# An antibody Fv against a bacterial DUF5666 protein

The target was a bacterial protein containing a DUF5666 domain, and the sequence used may represent only one domain of it. The site was a strongly acidic surface of β-strands and adjoining loops.

Target sequence: MKHLIGMLLLAGTVLSASPSIQAGEEFYGTIEKRPEGKVGTWTIGGREVVVTEKTKLEEDEGPLVVGACVEVEYEGDSVEEIETEKPEKCRKGRNPS

Starting Fv: VH: EVQLVESGGGLVQPGRSLRLSCAASGFTFSLYSMHWVRQVPGKGLEWVSGISDDGSSTGYVKSVKGRFTISRDNAKNSLYLQMNSLRAEDTALYYCVKVNILKRSGKLKTSWGQGTLVTVSS VL: DIQMTQSPSTLSASVGDRVTITCRASQSIRSLLAWYQQKPGKAPKFLIYKASSLSRGTPSRFSGSGDGTEFSLTISSLQPDDFATYYCLEYGQLPFTFGQGTKVEIK

Predicted structure:
């Protein structure tokens, strides 16, 4: 999990009224592991991703299964959305910006 | 698949009221903000009103503030627009819109219904 | 509130033409601008977000650019399916504001 990196997310450089968004808060990765249901810890692109009932799941490019390429978007320290993406987004190892 | 089906439009006289409904399916309704956008004949698109996922925050375009009320029922997967004191300039096709904005990335995705026509005429 | 000024109002073009539509915001909206395509009797179709990012299913001949107050939508080689009305939308703050629209017509 990237909580320690999240704690480094420009928190000291962002005023209280500013968004806590930083470059690199979203990334592309392949689902390596997930619970049977929605809620719990997923492993995506080698990272642990905590999914809750508030997490948005978007399956426009296919189902959210092990082996699927996904984009993970954060809101602060929590995951806001996981969305299936075209496989080529994961093969180059790029993080979205 | 996302489906948004508007209803409740019709012909009404100025000063009267109308209630629009939007039935949503194919997504977890309670996680998304919902909006009304209208299209006035001879004009372009106009955002009218929006409501947050839990209903705690609402917004309105100035021309409808005080007359229109947006609400939602998350148990029924439904969005509503109560339109009071209707005027001729409120004549439009009213769209129900699912809006997903990711504030961190600035990513936007919208899904639209087919619209319901409101005609306000003497 | 933000004013969005879209130009031209109408654009006549032929299949294969490169066309460019512009939107100007009355104040900086950073890159929080979207483009929509609409055909008669249909709901608007979402094309581009964040000024230049293509949404799912948008053909690669569409591109967007801009930041701050000046934005454009370009169609590199106009196809028959592209004759439609195009709208920009700022979505950085409420109320959201659409441009007035640009009708792209066959010459």
């Amino acid at each position: 999990m990237k909580h320690l990196i999240g704690m480094l997310l420009l928190a000291g450089t962002v005023l209280s009224a500013s968004p806590s968004i930083q470059a690199g808060e979203e990334f592309y990765g392949t689902i390596e592991k997930r619970p049977e249901g929605k809620v719990g810890t997923w492993t995506i692109g080698g990272r642990e991703v905590v999914v809750t009932e508030k997490t948005k799941l978007e399956e426009d490019e296919g189902p959210l299964v092990v082996g699927a390429c996904v984009e993970v978007e954060y809101e602060g320290d929590s995951v806001e959305e996981i969305e299936t993406e075209k496989p080529e987004k994961c093969r180059k190892g790029r993080n979205p910006s | 698949e996302v489906q948004l089906v508007e209803s409740g439009g019709g012909l009404v006289q100025p000063g009267r009221s109308l209630r629009l409904s939007c039935a949503a399916s194919g997504f977890t309704f309670s996680l998304y903000s919902m909006h009304w956008v209208r299209q006035v004949p001879g004009k372009g698109l106009e955002w009218v009103s929006g409501i947050s996922d839990d209903g705690s925050s609402t917004g309105y375009v100035k021309s409808v503030k005080g007359r229109f009320t947006i609400s939602r029922d998350n148990a029924k997967n439904s969005l509503y627009l109560q339109m009071n004191s209707l005027r001729a300039e409120d004549t439009a096709l009213y769209y129900c819109v699912k809006v997903n904005i990711l504030k961190r990335s600035g990513k936007l995705k919208t899904s639209w219904g087919q619209g319901t026509l409101v005609t306000v005429s003497s | 509130d933000i004013q969005m000024t879209q130009s031209p109002s109408t654009l006549s073009a032929s299949v294969g033409d490169r066309v460019t539509i512009t939107c100007r915001a009355s104040q900086s909206i950073r890159s929080l601008l979207a483009w929509y395509q609409q055909k008669p009797g249909k709901a608007p179709k979402f094309l581009i977000y964040k000024a230049s990012s293509l949404s799912r299913g948008t053909p690669s001949r569409f591109s967007g650019s801009g930041d701050g107050t000046e934005f454009s939508l370009t169609i590199s080689s106009l196809q028959p399916d592209d004759f439609a009305t195009y709208y920009c939308l700022e979505y950085g703050q409420l109320p959201f504001t659409f441009g007035q629209g640009t009708k792209v017509e066959i010459k």

Numbering runs sequentially along each chain and follows no antibody scheme. Binder residues are marked VH or VL, and all others belong to the target. The structures, like every gain, loss and neutral result, were computed rather than measured.

In the starting model, CDR-H3 supplied most of the interface. VH Lys98 formed a salt bridge with target Glu58, VH Lys107 with Glu71 and Glu83, and VH Lys109 with Glu58, Asp60 and Glu83. CDR-H1 lay against target Lys54, Lys56 and Glu58, while CDR-L2 reached Asp60 and Glu61. Each trial was built on and compared with the baseline, the best design up to that point.

## Trial 1: VH Asn100→Lys

For the VH Asn100→Lys variant, predicted binding was weaker than the baseline's. The asparagine had hydrogen-bonded to target Lys56 and Glu81, and with lysine the complex could not be modelled reliably. An amide can both donate and accept hydrogen bonds, which suits a position between opposite charges. Lysine only donates, and it may have repelled Lys56.

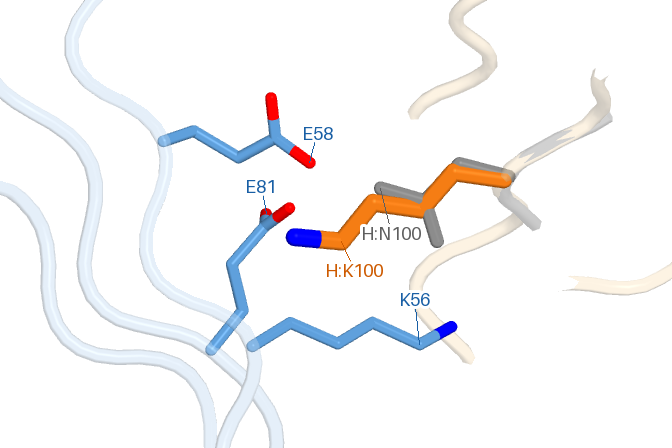
VH Asn100→Lys overlaid on the earlier pose, with the old side chain in gray, the new one in orange, and target Lys56, Glu58 and Glu81 in blue. These views use one predicted model apiece and draw its polar contacts as dashes; only those that persist from model to model count as bonds in the text.

## Trial 2: VH Lys103→Gln

Relative to the baseline, VH Lys103→Gln was predicted to strongly disfavor complex formation. The lysine had only grazed target Glu75 and Glu80, yet the variant found no convincing binding mode. Such slight contacts did not explain so large a loss, although the positive charge may have attracted those glutamates from a distance.

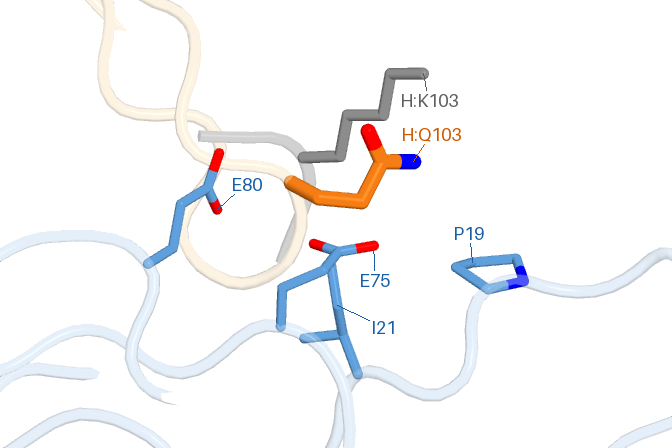
VH Lys103→Gln overlaid on the earlier pose, with target Glu75 and Glu80.

## Trial 3: VH Tyr32→Asn, VH Arg104→Phe, VL Phe96→Trp

Computed affinity declined with VH Tyr32→Asn, VH Arg104→Phe and VL Phe96→Trp. VH Tyr32 had rested against target Lys56 and Glu58 and hydrogen-bonded to the latter, VH Arg104 had leaned on Glu75, and VL Phe96 had made no lasting contact. The variant's placement was uncertain. Losing the tyrosine was a plausible cause, but the substitutions could not be separated.

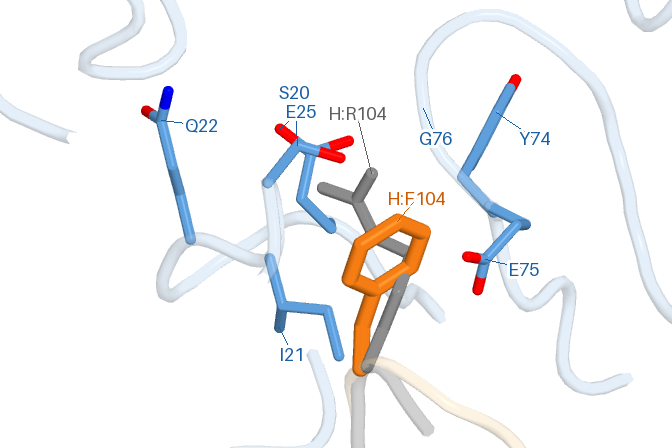
VH Arg104→Phe overlaid on the earlier pose, with target Tyr74, Glu75 and Gly76.

## Trial 4: VH Tyr32→Phe

VH Tyr32→Phe was expected to weaken the complex greatly. Phenylalanine kept the ring that had lain against target Lys56 and Glu58, but no dependable arrangement of the complex emerged. Since only the hydroxyl had been removed, the hydrogen bond to Glu58 was probably an important anchor.

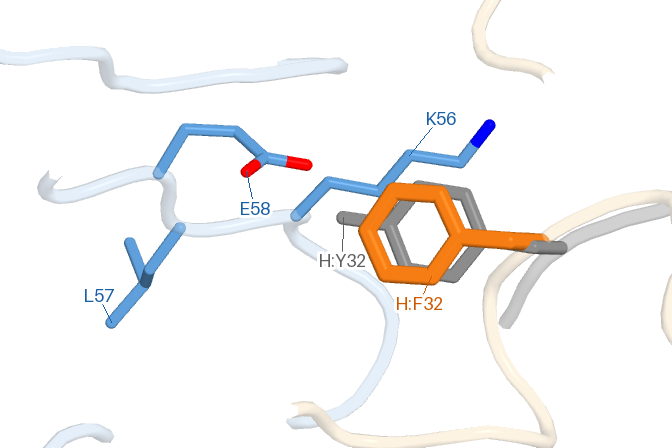
VH Tyr32→Phe with target Lys56, Leu57 and Glu58.

## Trial 5: VH Leu31→Phe, Leu102→Tyr, Ser105→Arg

For predicted binding, combining VH Leu31→Phe, VH Leu102→Tyr and VH Ser105→Arg was very harmful. VH Leu31 had packed against target Lys54 and Lys56, and VH Leu102 against Glu73, Glu80 and Glu81, while VH Ser105 had hydrogen-bonded to Glu73. The variant could not be placed with confidence. Every replacement was larger, so crowding may have outweighed any attraction from the added charge.

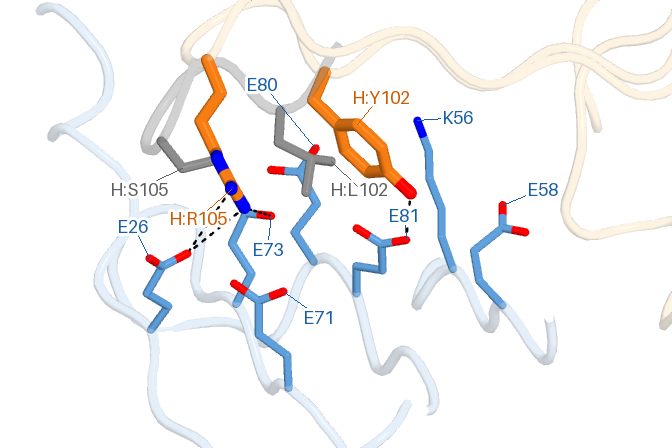
VH Leu102→Tyr and VH Ser105→Arg with target Glu71, Glu73, Glu80 and Glu81.

## Trial 6: VH Leu31→Trp, Leu102→Arg, Lys103→Arg, Arg104→Lys

VH Leu31→Trp, VH Leu102→Arg, VH Lys103→Arg and VH Arg104→Lys left the Fv a much weaker predicted binder. No trustworthy geometry remained to inspect. The exchanges near target Glu75 preserved charge, so suspicion fell more on the leucines, whose compact side chains probably suited the methylene stems of the target's lysines and glutamates. No single substitution could be blamed.

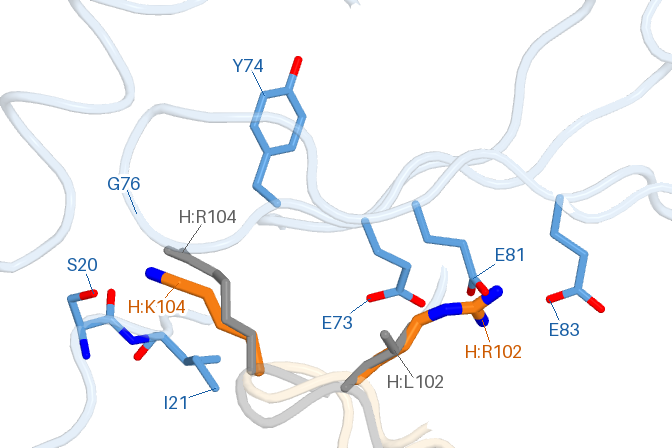
VH Leu102→Arg and VH Arg104→Lys overlaid on the earlier pose, with target Glu73, Tyr74, Glu81 and Glu83.

## Trial 7: VH Leu31→Val, Leu102→Tyr, Arg104→Gln; VL Arg56→Gly

For the variant with VH Leu31→Val, VH Leu102→Tyr, VH Arg104→Gln and VL Arg56→Gly, expected binding was weaker than the baseline's. The Fv adopted a different pose. VH Val31 touched target Gly76 instead of Lys54 and Lys56. VH Tyr102 lay against Gly24, Glu25, Glu26 and Glu73 and hydrogen-bonded to Glu80. VH Gln104 packed against Glu26 and Tyr28, making backbone-mediated hydrogen bonds with Glu26.

VL Gly56 lost the arginine's contact with Asp60 and its salt bridge to Glu61. The new contacts apparently did not make up for the original arrangement.

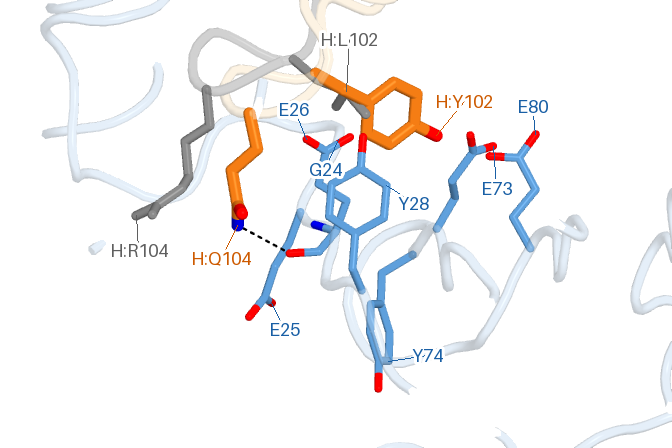
VH Leu102→Tyr and VH Arg104→Gln with target Glu26, Tyr28, Glu73 and Glu80, the old binder superposed on the new pose.

## Trial 8: VH Leu31→Phe

Against the baseline, VH Leu31→Phe seemed in the calculations to disfavor complex formation severely. The leucine had fitted against target Lys54 and Lys56, whereas the variant had no well-defined docking. A rigid aromatic ring was probably too bulky there. This substitution could have sufficed for the loss in trial 5, though that did not clear its companions.

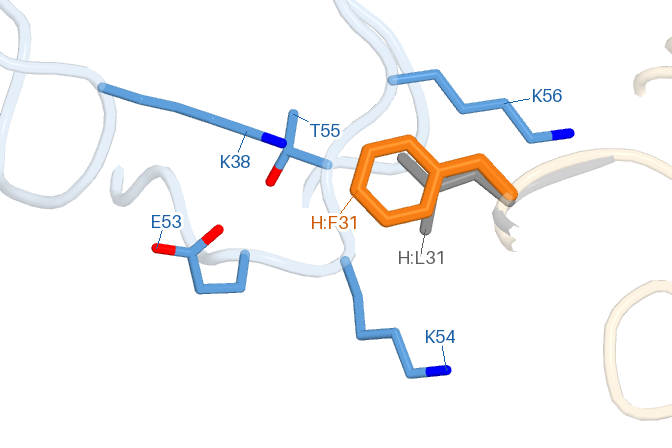
VH Leu31→Phe overlaid on the earlier pose, with target Lys54, Thr55 and Lys56.

## Trial 9: VH Lys98→Arg, Lys103→Ala, Arg104→Gln, Lys109→Arg

Predicted affinity fell sharply with VH Lys98→Arg, VH Lys103→Ala, VH Arg104→Gln and VH Lys109→Arg. The modelled complex was too uncertain to show new contacts. Arginine's broad guanidinium group may have fitted poorly into the lysine salt bridges to target Glu58, Asp60 and Glu83. The variant also shed positive charge near Glu75 and Glu80, echoing trial 2. The starting design remained the baseline.

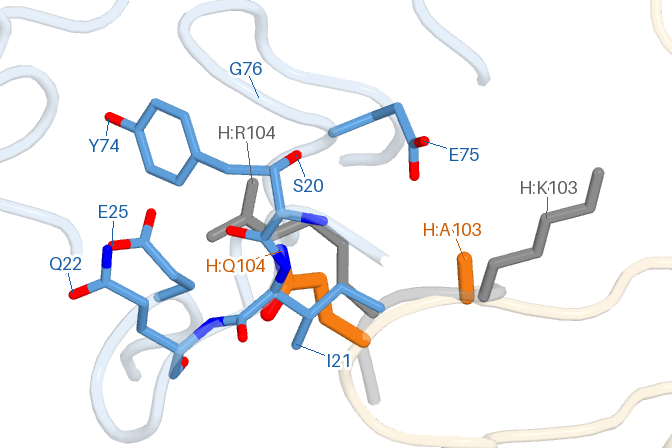
VH Arg104→Gln and VH Lys103→Ala overlaid on the earlier pose, with target Glu25, Tyr74 and Glu75.

## Trial 10: VH Ile51→Tyr; VL Ser53→Asn, Arg56→His

Together, VH Ile51→Tyr, VL Ser53→Asn and VL Arg56→His were expected to strengthen the complex. The pose shifted, and VL His56 hydrogen-bonded to target Glu85 in place of the arginine's contacts with Asp60 and Glu61. The other positions made no persistent contact before or after. The shorter histidine may have let the Fv settle better, but its contribution was not isolated. All three substitutions entered the baseline.

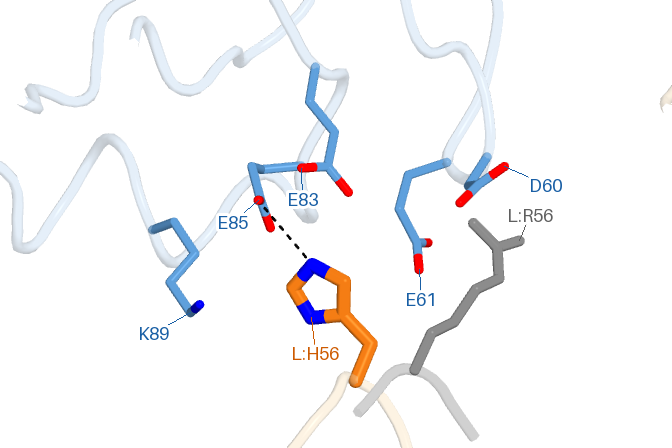
VL Arg56→His with target Asp60, Glu61, Glu83 and Glu85.

## Trial 11: VH Thr28→Gln

For modelled binding, VH Thr28→Gln was beneficial. The threonine, in CDR-H1, had had no steady partner, whereas glutamine hydrogen-bonded to target Lys38 and Glu53. Its extra length probably brought the amide within reach, where it could accept from the lysine and donate to the glutamate. The substitution was carried forward.

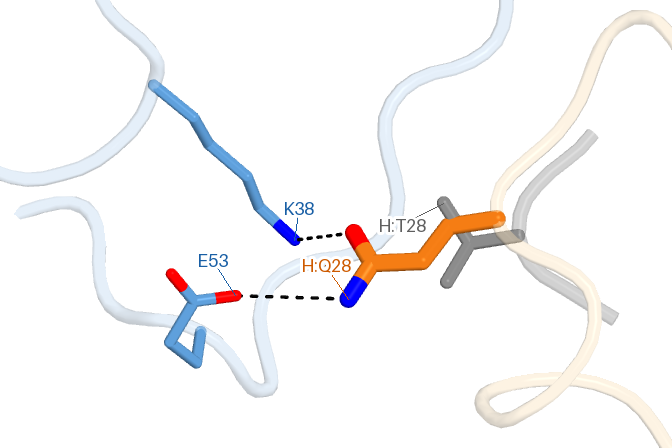
VH Thr28→Gln with target Lys38 and Glu53.

## Trial 12: VH Arg104→Val

VH Arg104→Val left the Fv about as good a binder in the prediction. In this baseline the arginine hydrogen-bonded to the backbone of target Gly24; with valine, the pose shifted and the side chain rested on Glu75. One contact appeared to offset the other, suggesting that this charge was dispensable. The baseline was kept.

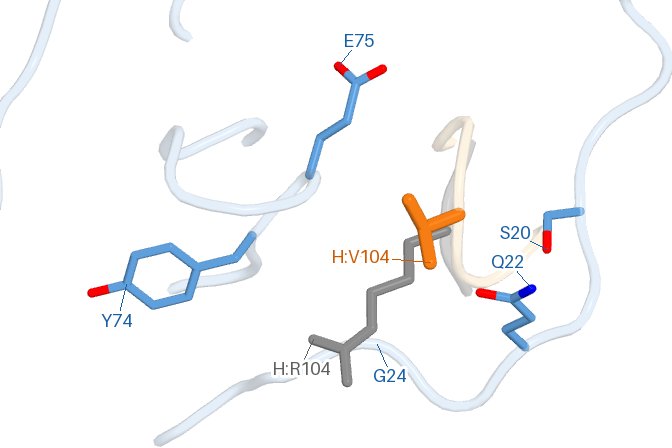
VH Arg104→Val with target Gly24, Tyr74 and Glu75, the old binder superposed on the new pose.

## Trial 13: VL Ser55→Gly

For the VL Ser55→Gly variant, expected binding was roughly on par with the baseline's. Neither residue at this CDR-L2 position engaged the target consistently, so removing the side chain presumably cost little. The substitution was not adopted in this trial.

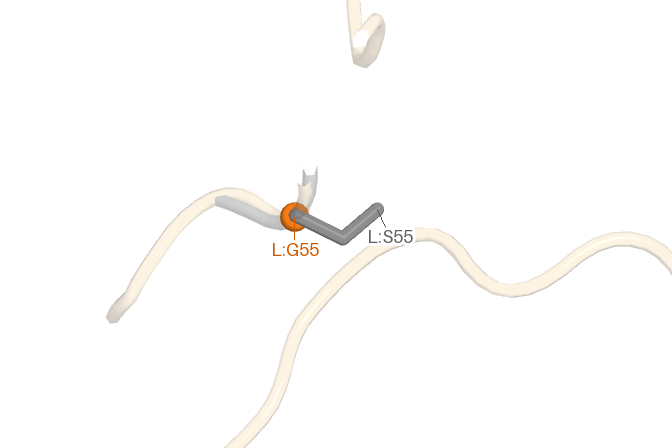
VL Ser55→Gly, with the old binder superposed on the new pose and no target residue near enough to draw.

## Trial 14: VH Leu31→Pro, Tyr32→Arg, Ile101→Thr, Leu102→Phe

Relative to the baseline, VH Leu31→Pro, VH Tyr32→Arg, VH Ile101→Thr and VH Leu102→Phe were predicted to disfavor binding heavily. No credible pose resulted. VH Ile101 had only brushed target Lys56 and Glu80, but the leucines had provided packing and the tyrosine its hydrogen bond to Glu58. Given trials 4 and 8, the CDR-H1 changes were likely contributors, though none was tested alone.

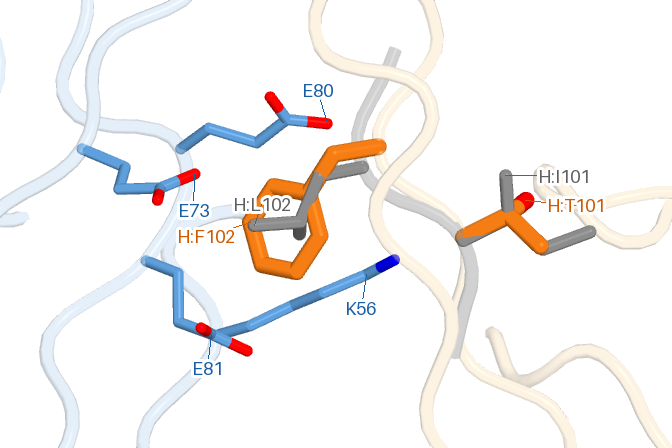
VH Leu102→Phe and VH Ile101→Thr overlaid on the earlier pose, with target Lys56, Glu73, Glu80 and Glu81.

## Trial 15: VH Arg104→Val, Gly106→Leu; VL Ser55→Gly, Gly92→Phe

Computed affinity improved with VH Arg104→Val, VH Gly106→Leu, VL Ser55→Gly and VL Gly92→Phe, and all were kept. VH Val104 traded the hydrogen bond to target Gly24 for packing against Ala23, Gly24 and Glu75. The other substituted positions stayed out of regular contact. Elsewhere, VH Lys103 gained packing against Glu80, and VH Lys109 and VL His56 against Asp60, while the histidine lost its bond to Glu85.

The valine and glycine substitutions had each been neutral alone. The gain therefore probably came from VH Leu106, VL Phe92 or the combination, perhaps through an indirect effect on loop conformation.

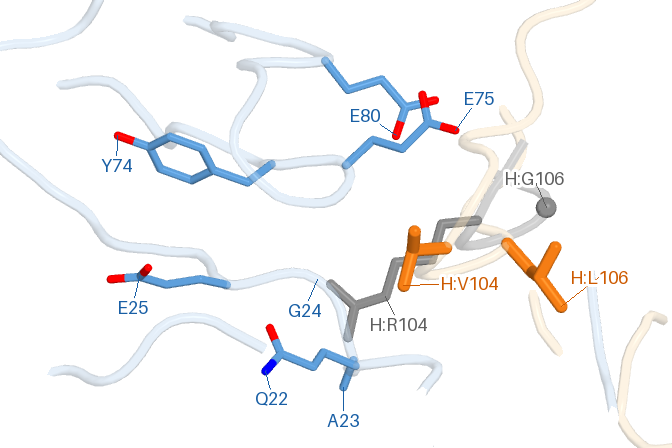
VH Arg104→Val and VH Gly106→Leu with target Ala23, Gly24, Glu75 and Glu80.

## The final design and what the target wants

The best design came from trial 15 and included the substitutions of trials 10 and 11. It was predicted to bind far better than the starting Fv, with a confidently modelled interface.

Final Fv: VH: EVQLVESGGGLVQPGRSLRLSCAASGFQFSLYSMHWVRQVPGKGLEWVSGYSDDGSSTGYVKSVKGRFTISRDNAKNSLYLQMNSLRAEDTALYYCVKVNILKVSLKLKTSWGQGTLVTVSS VL: DIQMTQSPSTLSASVGDRVTITCRASQSIRSLLAWYQQKPGKAPKFLIYKASNLGHGTPSRFSGSGDGTEFSLTISSLQPDDFATYYCLEYFQLPFTFGQGTKVEIK

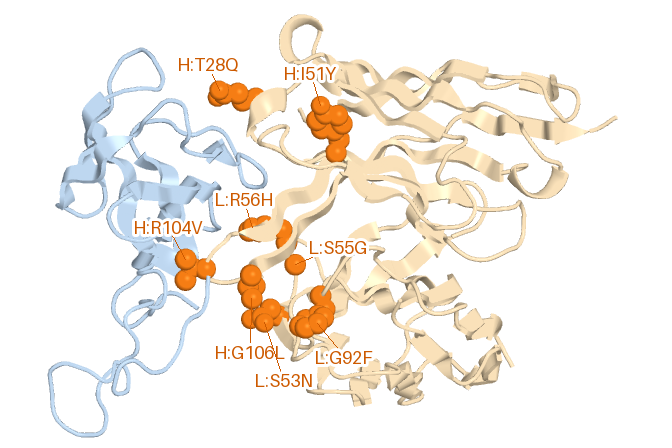
The whole final complex, with the target in pale blue, the binder in pale orange and side chains that differ from the start as orange spheres.

The predictions favored a CDR-H3 that met the acidic surface with lysines: VH Lys98, VH Lys107 and VH Lys109 in salt bridges across target Glu58, Asp60, Glu71 and Glu83, and VH Lys103 beside Glu75 and Glu80. Neutral amides, VH Gln28 and VH Asn100, suited places where the target offered both a lysine and a glutamate. The VH Tyr32 hydroxyl appeared important at Glu58, and leucine suited VH position 31. VH Leu102 and VH Ser105 were retained beside Glu73, although they were varied only in combinations.

There was more latitude at VH position 104, which accepted valine, and at VL position 56, where histidine ended up hydrogen-bonded to Glu61 and Glu83. The predictions argued against aromatic bulk at VH position 31, against removing the VH Tyr32 hydroxyl or the VH Lys103 charge, and against replacing a well-placed neutral residue with a cation simply because the target was acidic.